A phenylalanine on a β-strand lent its aromatic ring to the site examined here, on repeat 2 of the bacteriophage lambda side tail fibre protein Stf. Changes to a 64-residue minibinder were tried in succession, each on the best design so far, termed the current lead. No experiment stood behind the structures or binding outcomes; all were computed predictions.

Target sequence: MTTYYVNELSGLYSLPVVKPSATTGVGGRLRRYSGSITLNTQTTADTIVVAQIPAGADFAFGVITSSVSLGTSTVAIGYAGATGAYRAAATFTATDTPTPFGVTAAVKAAPLLTEQQVFITIGVASLPASGTLVVDLYFANV

Starting binder: SWYDDSSLTEEEREALRKFYEDFKKMRSPNAEDDGEDAELSEEDEELYREGARAYLEAYRRFKS

Modelled complex:
């Protein structure tokens, strides 16, 4: 079991919530939390941490992009206790095609009550041996 | 409409059109595939404009 961190969160980088826009709210400025990971046969036992999202953040939508088809692997995006909270486990076979995601429950959900670590959960099969997967998360109220 | 920006390629216009439809469905799950019945609230329209700009930036980042 290996916990992977997106390049933006690797040991020399922290991607904590920065609140340069204290006026963000419904209809306000969106904060992007972006993570990229080099695909290297990560398994269904591995976890890929994408971002730390502060309490009070209100999910708007996400974008998933990959340079290669993920094949039969499924990827879910969420947090502990709700690994598909933002994206239900599903395949992703488009290449170089940013694809929006956001389950209805996440889009309608109240702002987060606590800080959450958002991560990718892999199912069915290991990810490909090469390529780049990028996940962008957009939150309001940050 | 936001589709009328002359700097957009045809591929970008189609991507933004699909994003708009996906965004409407996410914000208004009762909406069907017809745009007239799925009008966004003023709050959601403002969020949509910011989201569309963000999506286009992501799209261009990958295609550059």
């Amino acid at each position: 079991m290996t916990t992977y961190y997106v390049n933006e969160l690797s040991g020399l980088y922290s991607l904590p919530v920065v609140k340069p826009s204290a006026t963000t709210g419904v209809g306000g400025r969106l904060r992007r939390y972006s993570g990229s990971i080099t695909l290297n046969t990560q398994t269904t036992a591995d976890t890929i941490v994408v971002a730390q999202i502060p309490a009070g953040a209100d999910f708007a939508f996400g974008v998933i992009t990959s340079s290669v088809s993920l094949g039969t692997s499924t990827v879910a995006i969420g947090y502990a206790g709700a690994t598909g909270a933002y994206r239900a486990a599903a395949t992703f076979t488009a290449t170089d095609t940013p694809t929006p995601f956001g389950v209805t429950a996440a889009v309608k959900a109240a702002p987060l009550l606590t800080e959450q670590q958002v991560f990718i959960t892999i199912g069915v099969a290991s990810l490909p041996a090469s390529g780049t997967l990028v996940v962008d998360l957009y939150f309001a109220n940050v | 409409s936001w589709y009328d920006d002359s700097s957009l390629t045809e591929e970008e216009r189609e991507a933004l059109r699909k994003f708009y439809e996906d965004f409407k469905k996410m914000r208004s799950p009762n909406a069907e595939d017809d745009g007239e019945d799925a009008e966004l609230s003023e709050e959601d329209e403002e969020l949509y404009r910011e989201g569309a700009r963000a999506y286009l930036e992501a799209y261009r980042r990958f295609k550059s």

## Design 1: position 64

The binder's last residue was changed from S to Q at position 64. The starting binder could not be placed reliably on the target, so S64 had no assignable contacts. With Q64, the binder was predicted to bind about as before. Its placement remained uncertain, and the change was dropped.

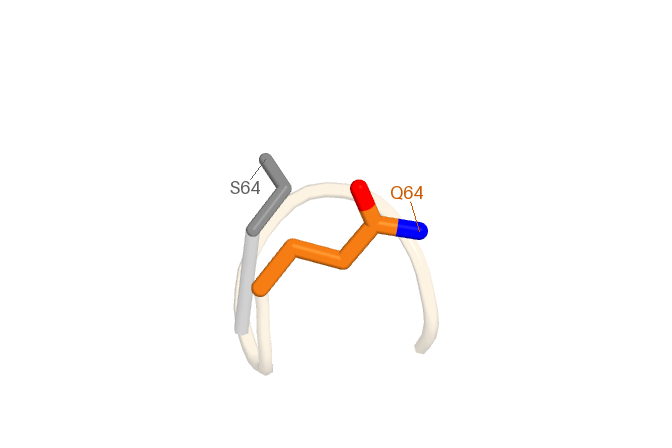
S to Q at position 64, with the old side chain gray and the new one orange; target residues, blue in close-ups, were too distant to draw. Dashes in these pictures mark polar contacts in a single prediction; the description keeps to bonds found in a majority of the models.

## Design 2: positions 51, 58 and 62

The binder's second helix received G to V at position 51, A to G at position 58 and F to S at position 62, all sites without assignable contacts. When these were applied, predicted binding went down. No reliable arrangement emerged to explain the loss or single out a change, and the starting binder remained the current lead.

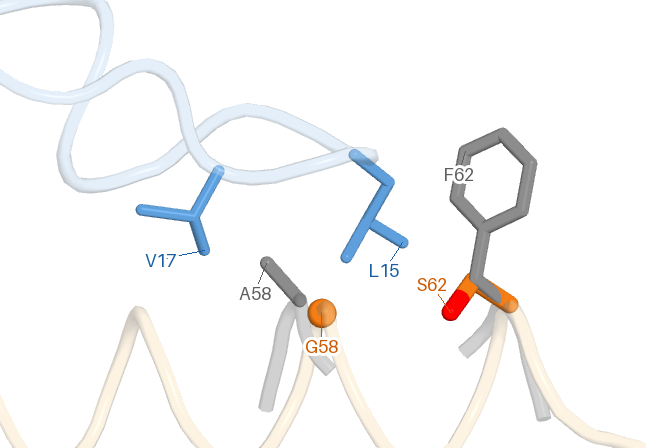
F to S at position 62 and A to G at position 58, with the old binder laid onto the new pose and target L15 and V17 drawn.

## Design 3: position 58

The change was A to R at position 58, where the alanine had no known partner. In this variant, the modelled interaction was strengthened, and it became the current lead. The binder now adopted a defined position, with R58 forming a salt bridge to target D136, hydrogen bonding to target S34 and resting against target P98. The long, charged side chain probably helped locate the helix, despite the like charge of target R32 nearby.

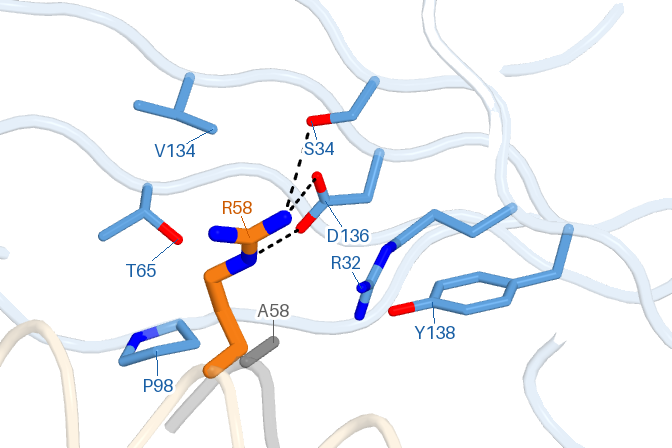
A to R at position 58, with target R32, S34, T65, P98, V134, D136 and Y138.

## Design 4: position 50

The second helix received E to W at position 50. The glutamate had lain against target G27, G28 and L30 and hydrogen bonded to the backbone of target G28, R29 and L30. After the change, predicted affinity was lower, and E50 was kept. The binder no longer had a dependable placement, plausibly because a bulky indole could not replace a carboxylate as an acceptor for that loop's backbone amides.

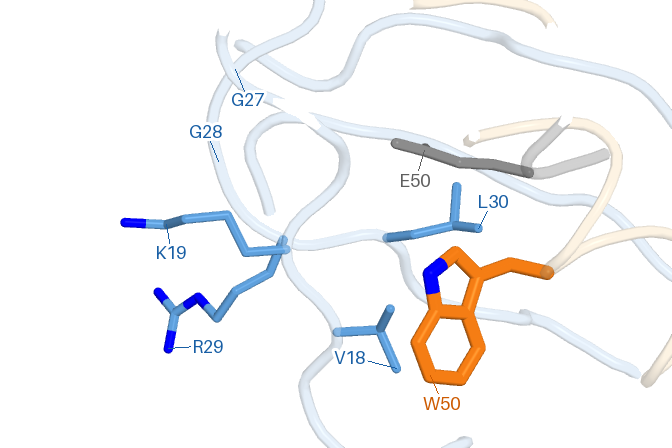
E to W at position 50, with target V18, K19 and G27 to L30.

## Design 5: position 62

The change F to V at position 62 replaced a ring, late in the second helix, that had touched target T65, P98 and V134. Binding was expected to increase relative to the current lead, and the change was carried forward. V62 contacted target D96 and P98, while binder E50 lost target G27 and binder R58 lost its hydrogen bond to target S34. A compact nonpolar side chain may have fitted better beside the target loop.

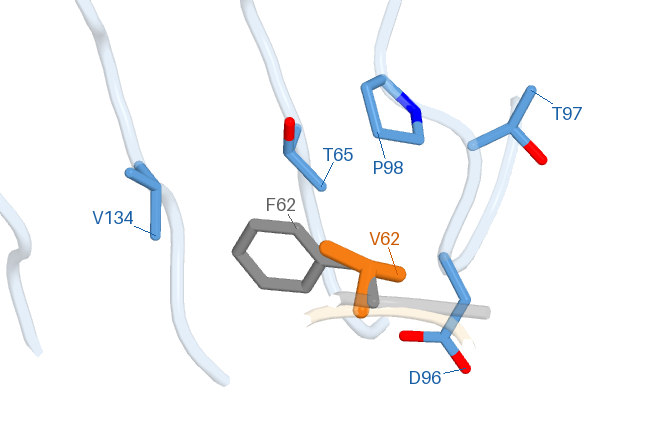
F to V at position 62, with target T65, D96, T97, P98 and V134.

## Design 6: positions 33, 42 and 47

This design combined D to E at position 33, in a loop, with E to P at position 42 and L to I at position 47, in the second helix. Only L47 had made a persistent contact, with target L30. Making these changes raised predicted binding, and all three entered the current lead. I47 still met target L30, and the other two had no stable partner. Binder M26 gained a backbone hydrogen bond to target T104, and binder E50 regained target G27. The binder may have settled differently, but no single change could be credited.

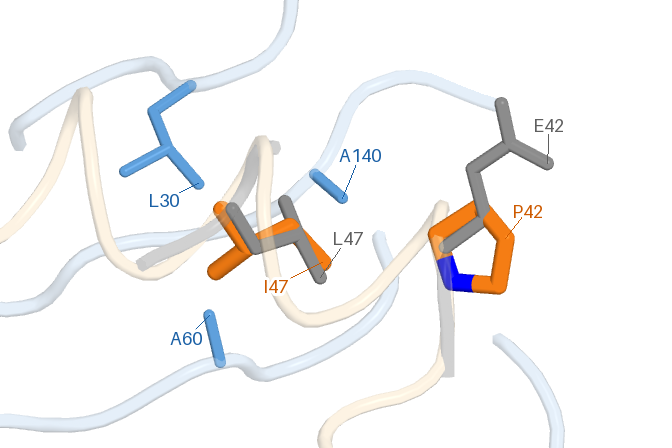
L to I at position 47 and E to P at position 42, with target L30, A60 and A140.

## Design 7: position 58

The change was R to I at position 58, where the arginine had touched target P98 and paired with target D136. With I58, the binder was predicted to bind far less avidly, and R58 stayed. Isoleucine lay against target V63, P98, D136 and Y138 but could form no salt bridge. Binder M26 and P29 also lost interactions with target T104, and binder E50 lost its hydrogen bond to target G28. The penalty may therefore have reflected a wider shift across the interface.

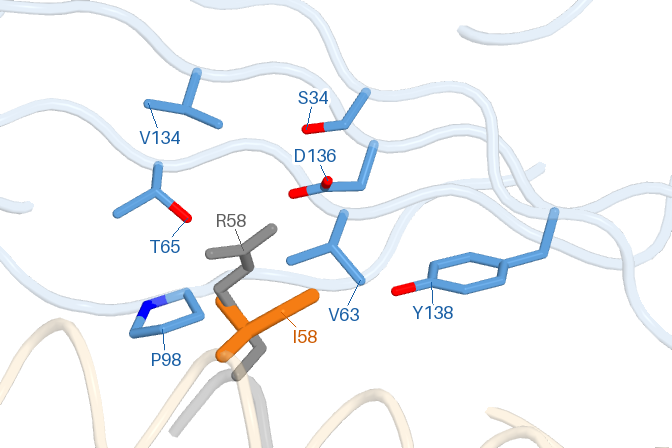
R to I at position 58, with target S34, V63, T65, P98, V134, D136 and Y138.

## Design 8: position 62

The change V to N at position 62 replaced a side chain that by then touched target T65, D96 and P98. When it was applied, computed binding fell sharply, and V62 was retained. The variant could not be positioned with confidence. Asparagine resembles valine in size but is polar, suggesting that this patch favored nonpolar character as well as compactness.

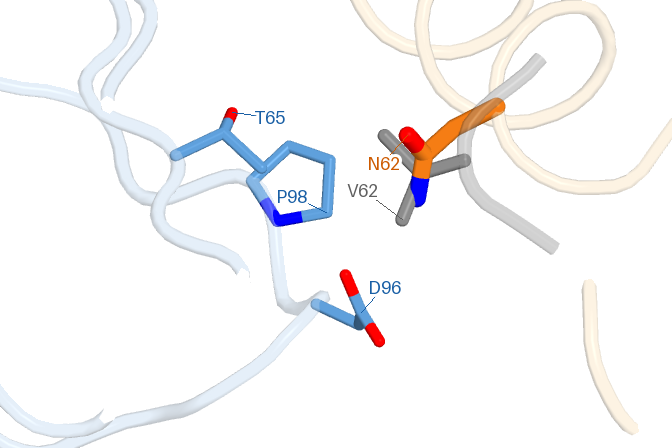
V to N at position 62, with target T65, D96 and P98.

## Design 9: position 25

The first helix received K to E at position 25, where the lysine had only grazed target T104. In this variant, the predicted interaction was essentially preserved, and the current lead stood. E25 made the same glancing contact, probably too peripheral for its charge to matter.

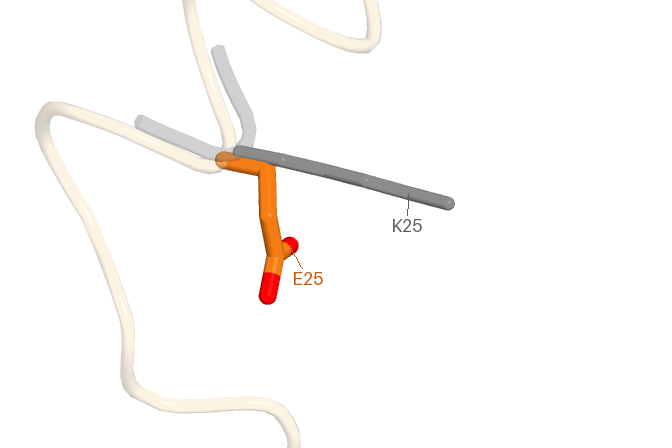
K to E at position 25, with no target residue near enough to draw.

## Design 10: position 19

The change was F to Y at position 19, whose ring extended from the first helix onto target F61 and P100. Afterward, predicted affinity was much lower, and F19 was kept. No reliable complex was obtained. The added hydroxyl may have crowded this nonpolar patch or been buried without a hydrogen bond partner.

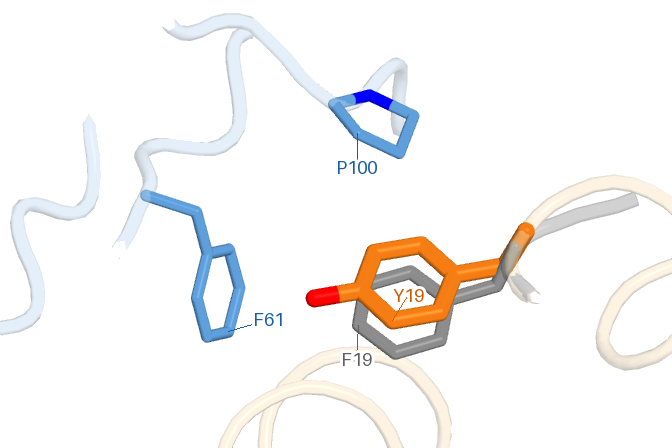
F to Y at position 19, with the variant laid onto the earlier design's pose beside target F61 and P100.

## Design 11: positions 19, 25 and 54

The changes were F to H at position 19, K to I at position 25 and A to S at position 54. F19 had contacted target F61 and P100, K25 had brushed target T104, and A54 had met target V26 and Y138. Binding was expected to decrease greatly relative to the current lead, and none was kept. The binder again lacked a defined placement. Added polarity at two nonpolar contacts was a plausible cause, although the individual effects could not be separated.

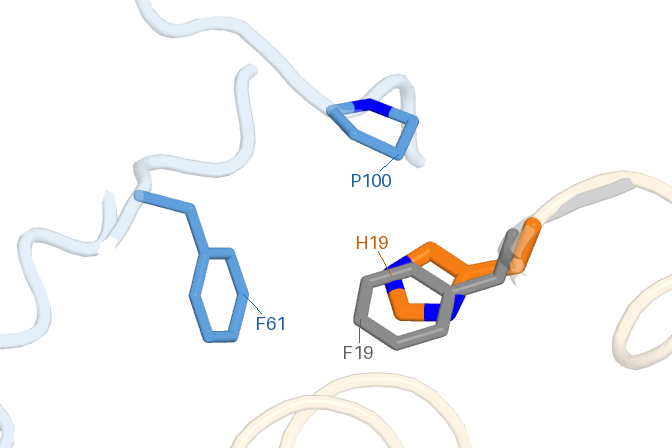
F to H at position 19, with the variant laid onto the earlier design's pose beside target F61 and P100.

## Design 12: position 22

The first helix received D to A at position 22, where the aspartate had rested on target P100. Making this change raised predicted binding, and the variant became the current lead. A22 kept that contact, binder F23 gained one with target F61, and binder E46 lost one with target R29. Replacing a carboxylate with a small, helix-favoring side chain probably let the helix sit more comfortably on the nonpolar patch.

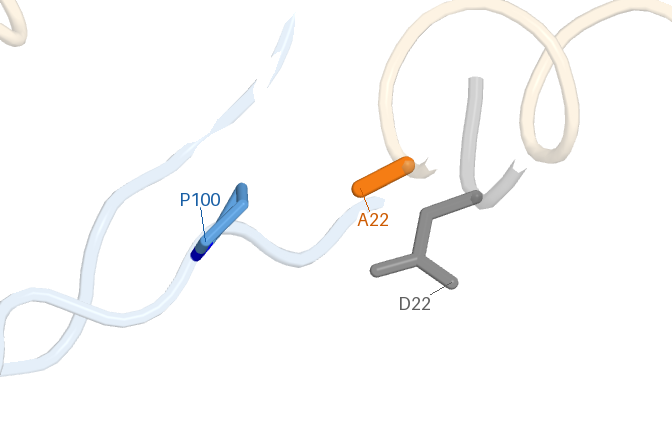
D to A at position 22, with target P100.

## Design 13: position 32

The change E to G at position 32 affected a loop residue without a lasting target contact. With G32, the binder was predicted to bind much as before, and the change was not adopted. Glycine also had no steady partner, consistent with a position outside the interface.

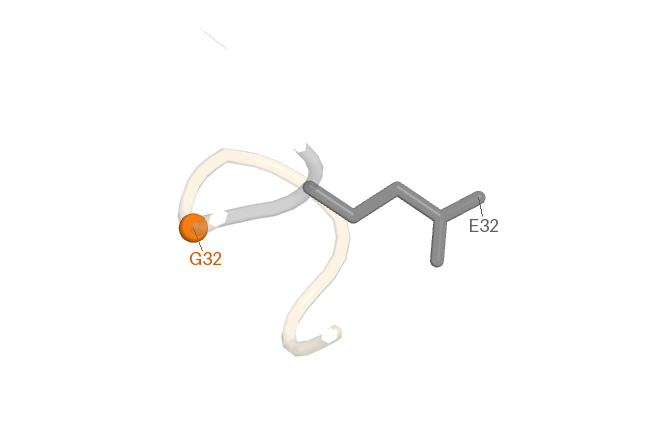
E to G at position 32, with no target residue near enough to draw.

## Design 14: positions 26, 58 and 62

This design combined M to I at position 26, R to I at position 58 and V to A at position 62. M26 had spanned target F61, P100, F101, G102 and V107, with a backbone hydrogen bond to T104. R58 had engaged target P98 and D136, and V62 target T65, D96 and P98. When the changes were applied, predicted binding dropped steeply, and all were discarded.

I26 retained only target P100, F101 and G102, I58 traded its salt bridge for packing as in design 7, and A62 lost target T65. Binder P29 gained contact with target K108, while binder R27 lost its backbone hydrogen bond to that residue. Shorter reach at several positions may have contributed, but none was isolated as the cause.

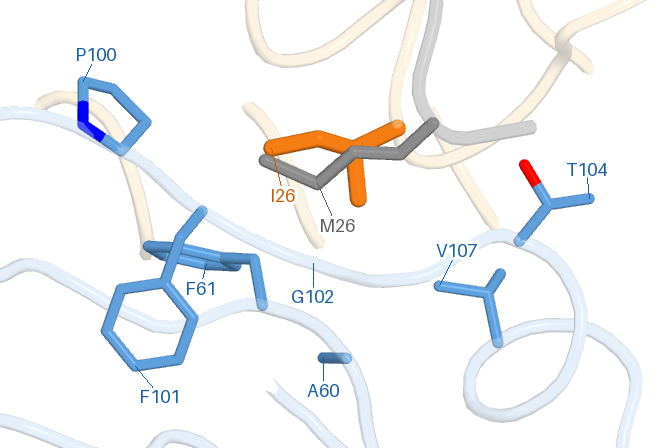
M to I at position 26, with target A60, F61, P100, F101, G102, T104 and V107.

## Design 15: position 18

The first helix received K to E at position 18, which had no persistent target partner. In this variant, the modelled interaction held about level, and the current lead was unchanged. E18 likewise made no stable contact, which probably explained the tolerance of charge reversal.

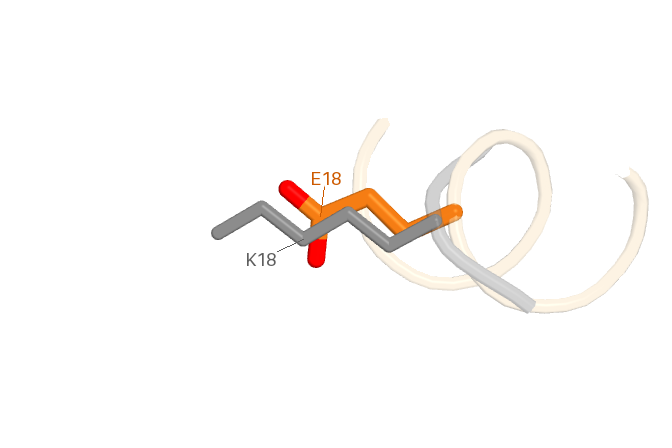
K to E at position 18, with no target residue near enough to draw.

## Design 16: position 58

The change R to I at position 58 recurred alone, now in a binder carrying A22. The arginine had still touched target P98 and paired with target D136. After the change, predicted affinity was about the same, and R58 stayed. I58 again met target V63, P98, D136 and Y138, and binder Y59 lost target P98, but the interactions with target T104 survived. Only position 22 distinguished this variant from design 7, so a better seated first helix may have made the salt bridge dispensable.

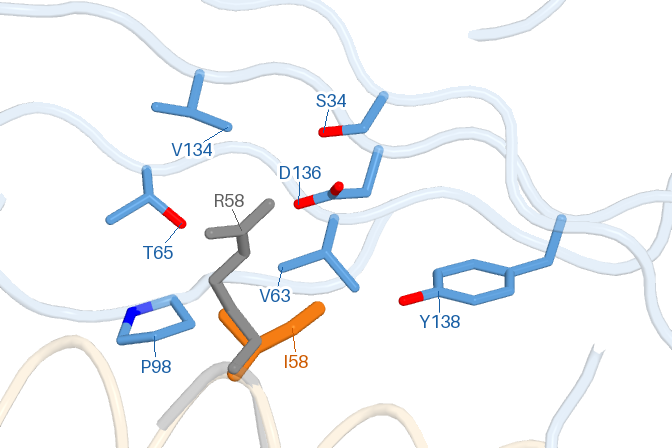
R to I at position 58, with target S34, V63, T65, P98, V134, D136 and Y138.

## The resulting binder

Design 12 was the best overall, with far better predicted binding than the start and a confidently modelled interface. It had acquired A22, E33, P42, I47, R58 and V62.

Final binder: SWYDDSSLTEEEREALRKFYEAFKKMRSPNAEEDGEDAELSPEDEEIYREGARAYLERYRRVKS

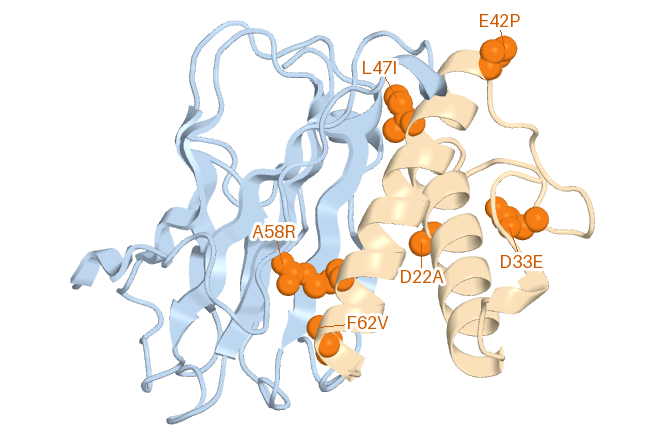
The whole final complex, with the target pale blue, the binder pale orange and side chains differing from the start as orange spheres.

The predictions favored a nonpolar first-helix face over target F61 and P100, made of phenylalanines at binder positions 19 and 23, a small uncharged residue at 22 and a long methionine at 26. On the second helix, they favored a hydrogen bond acceptor at 50 for the backbone around target L30, and a compact nonpolar residue at 62 beside target P98. Binder I47, A54, Y55 and Y59 added packing, though none was tested alone. Arginine at 58, opposite target D136, was the most dependable choice, with isoleucine matching it only once A22 was present. Single changes at binder positions 18, 25 and 32 mattered little. The predictions argued against tyrosine at 19, aspartate at 22, tryptophan at 50, asparagine at 62, and shortening the side chains at 26, 58 and 62 together.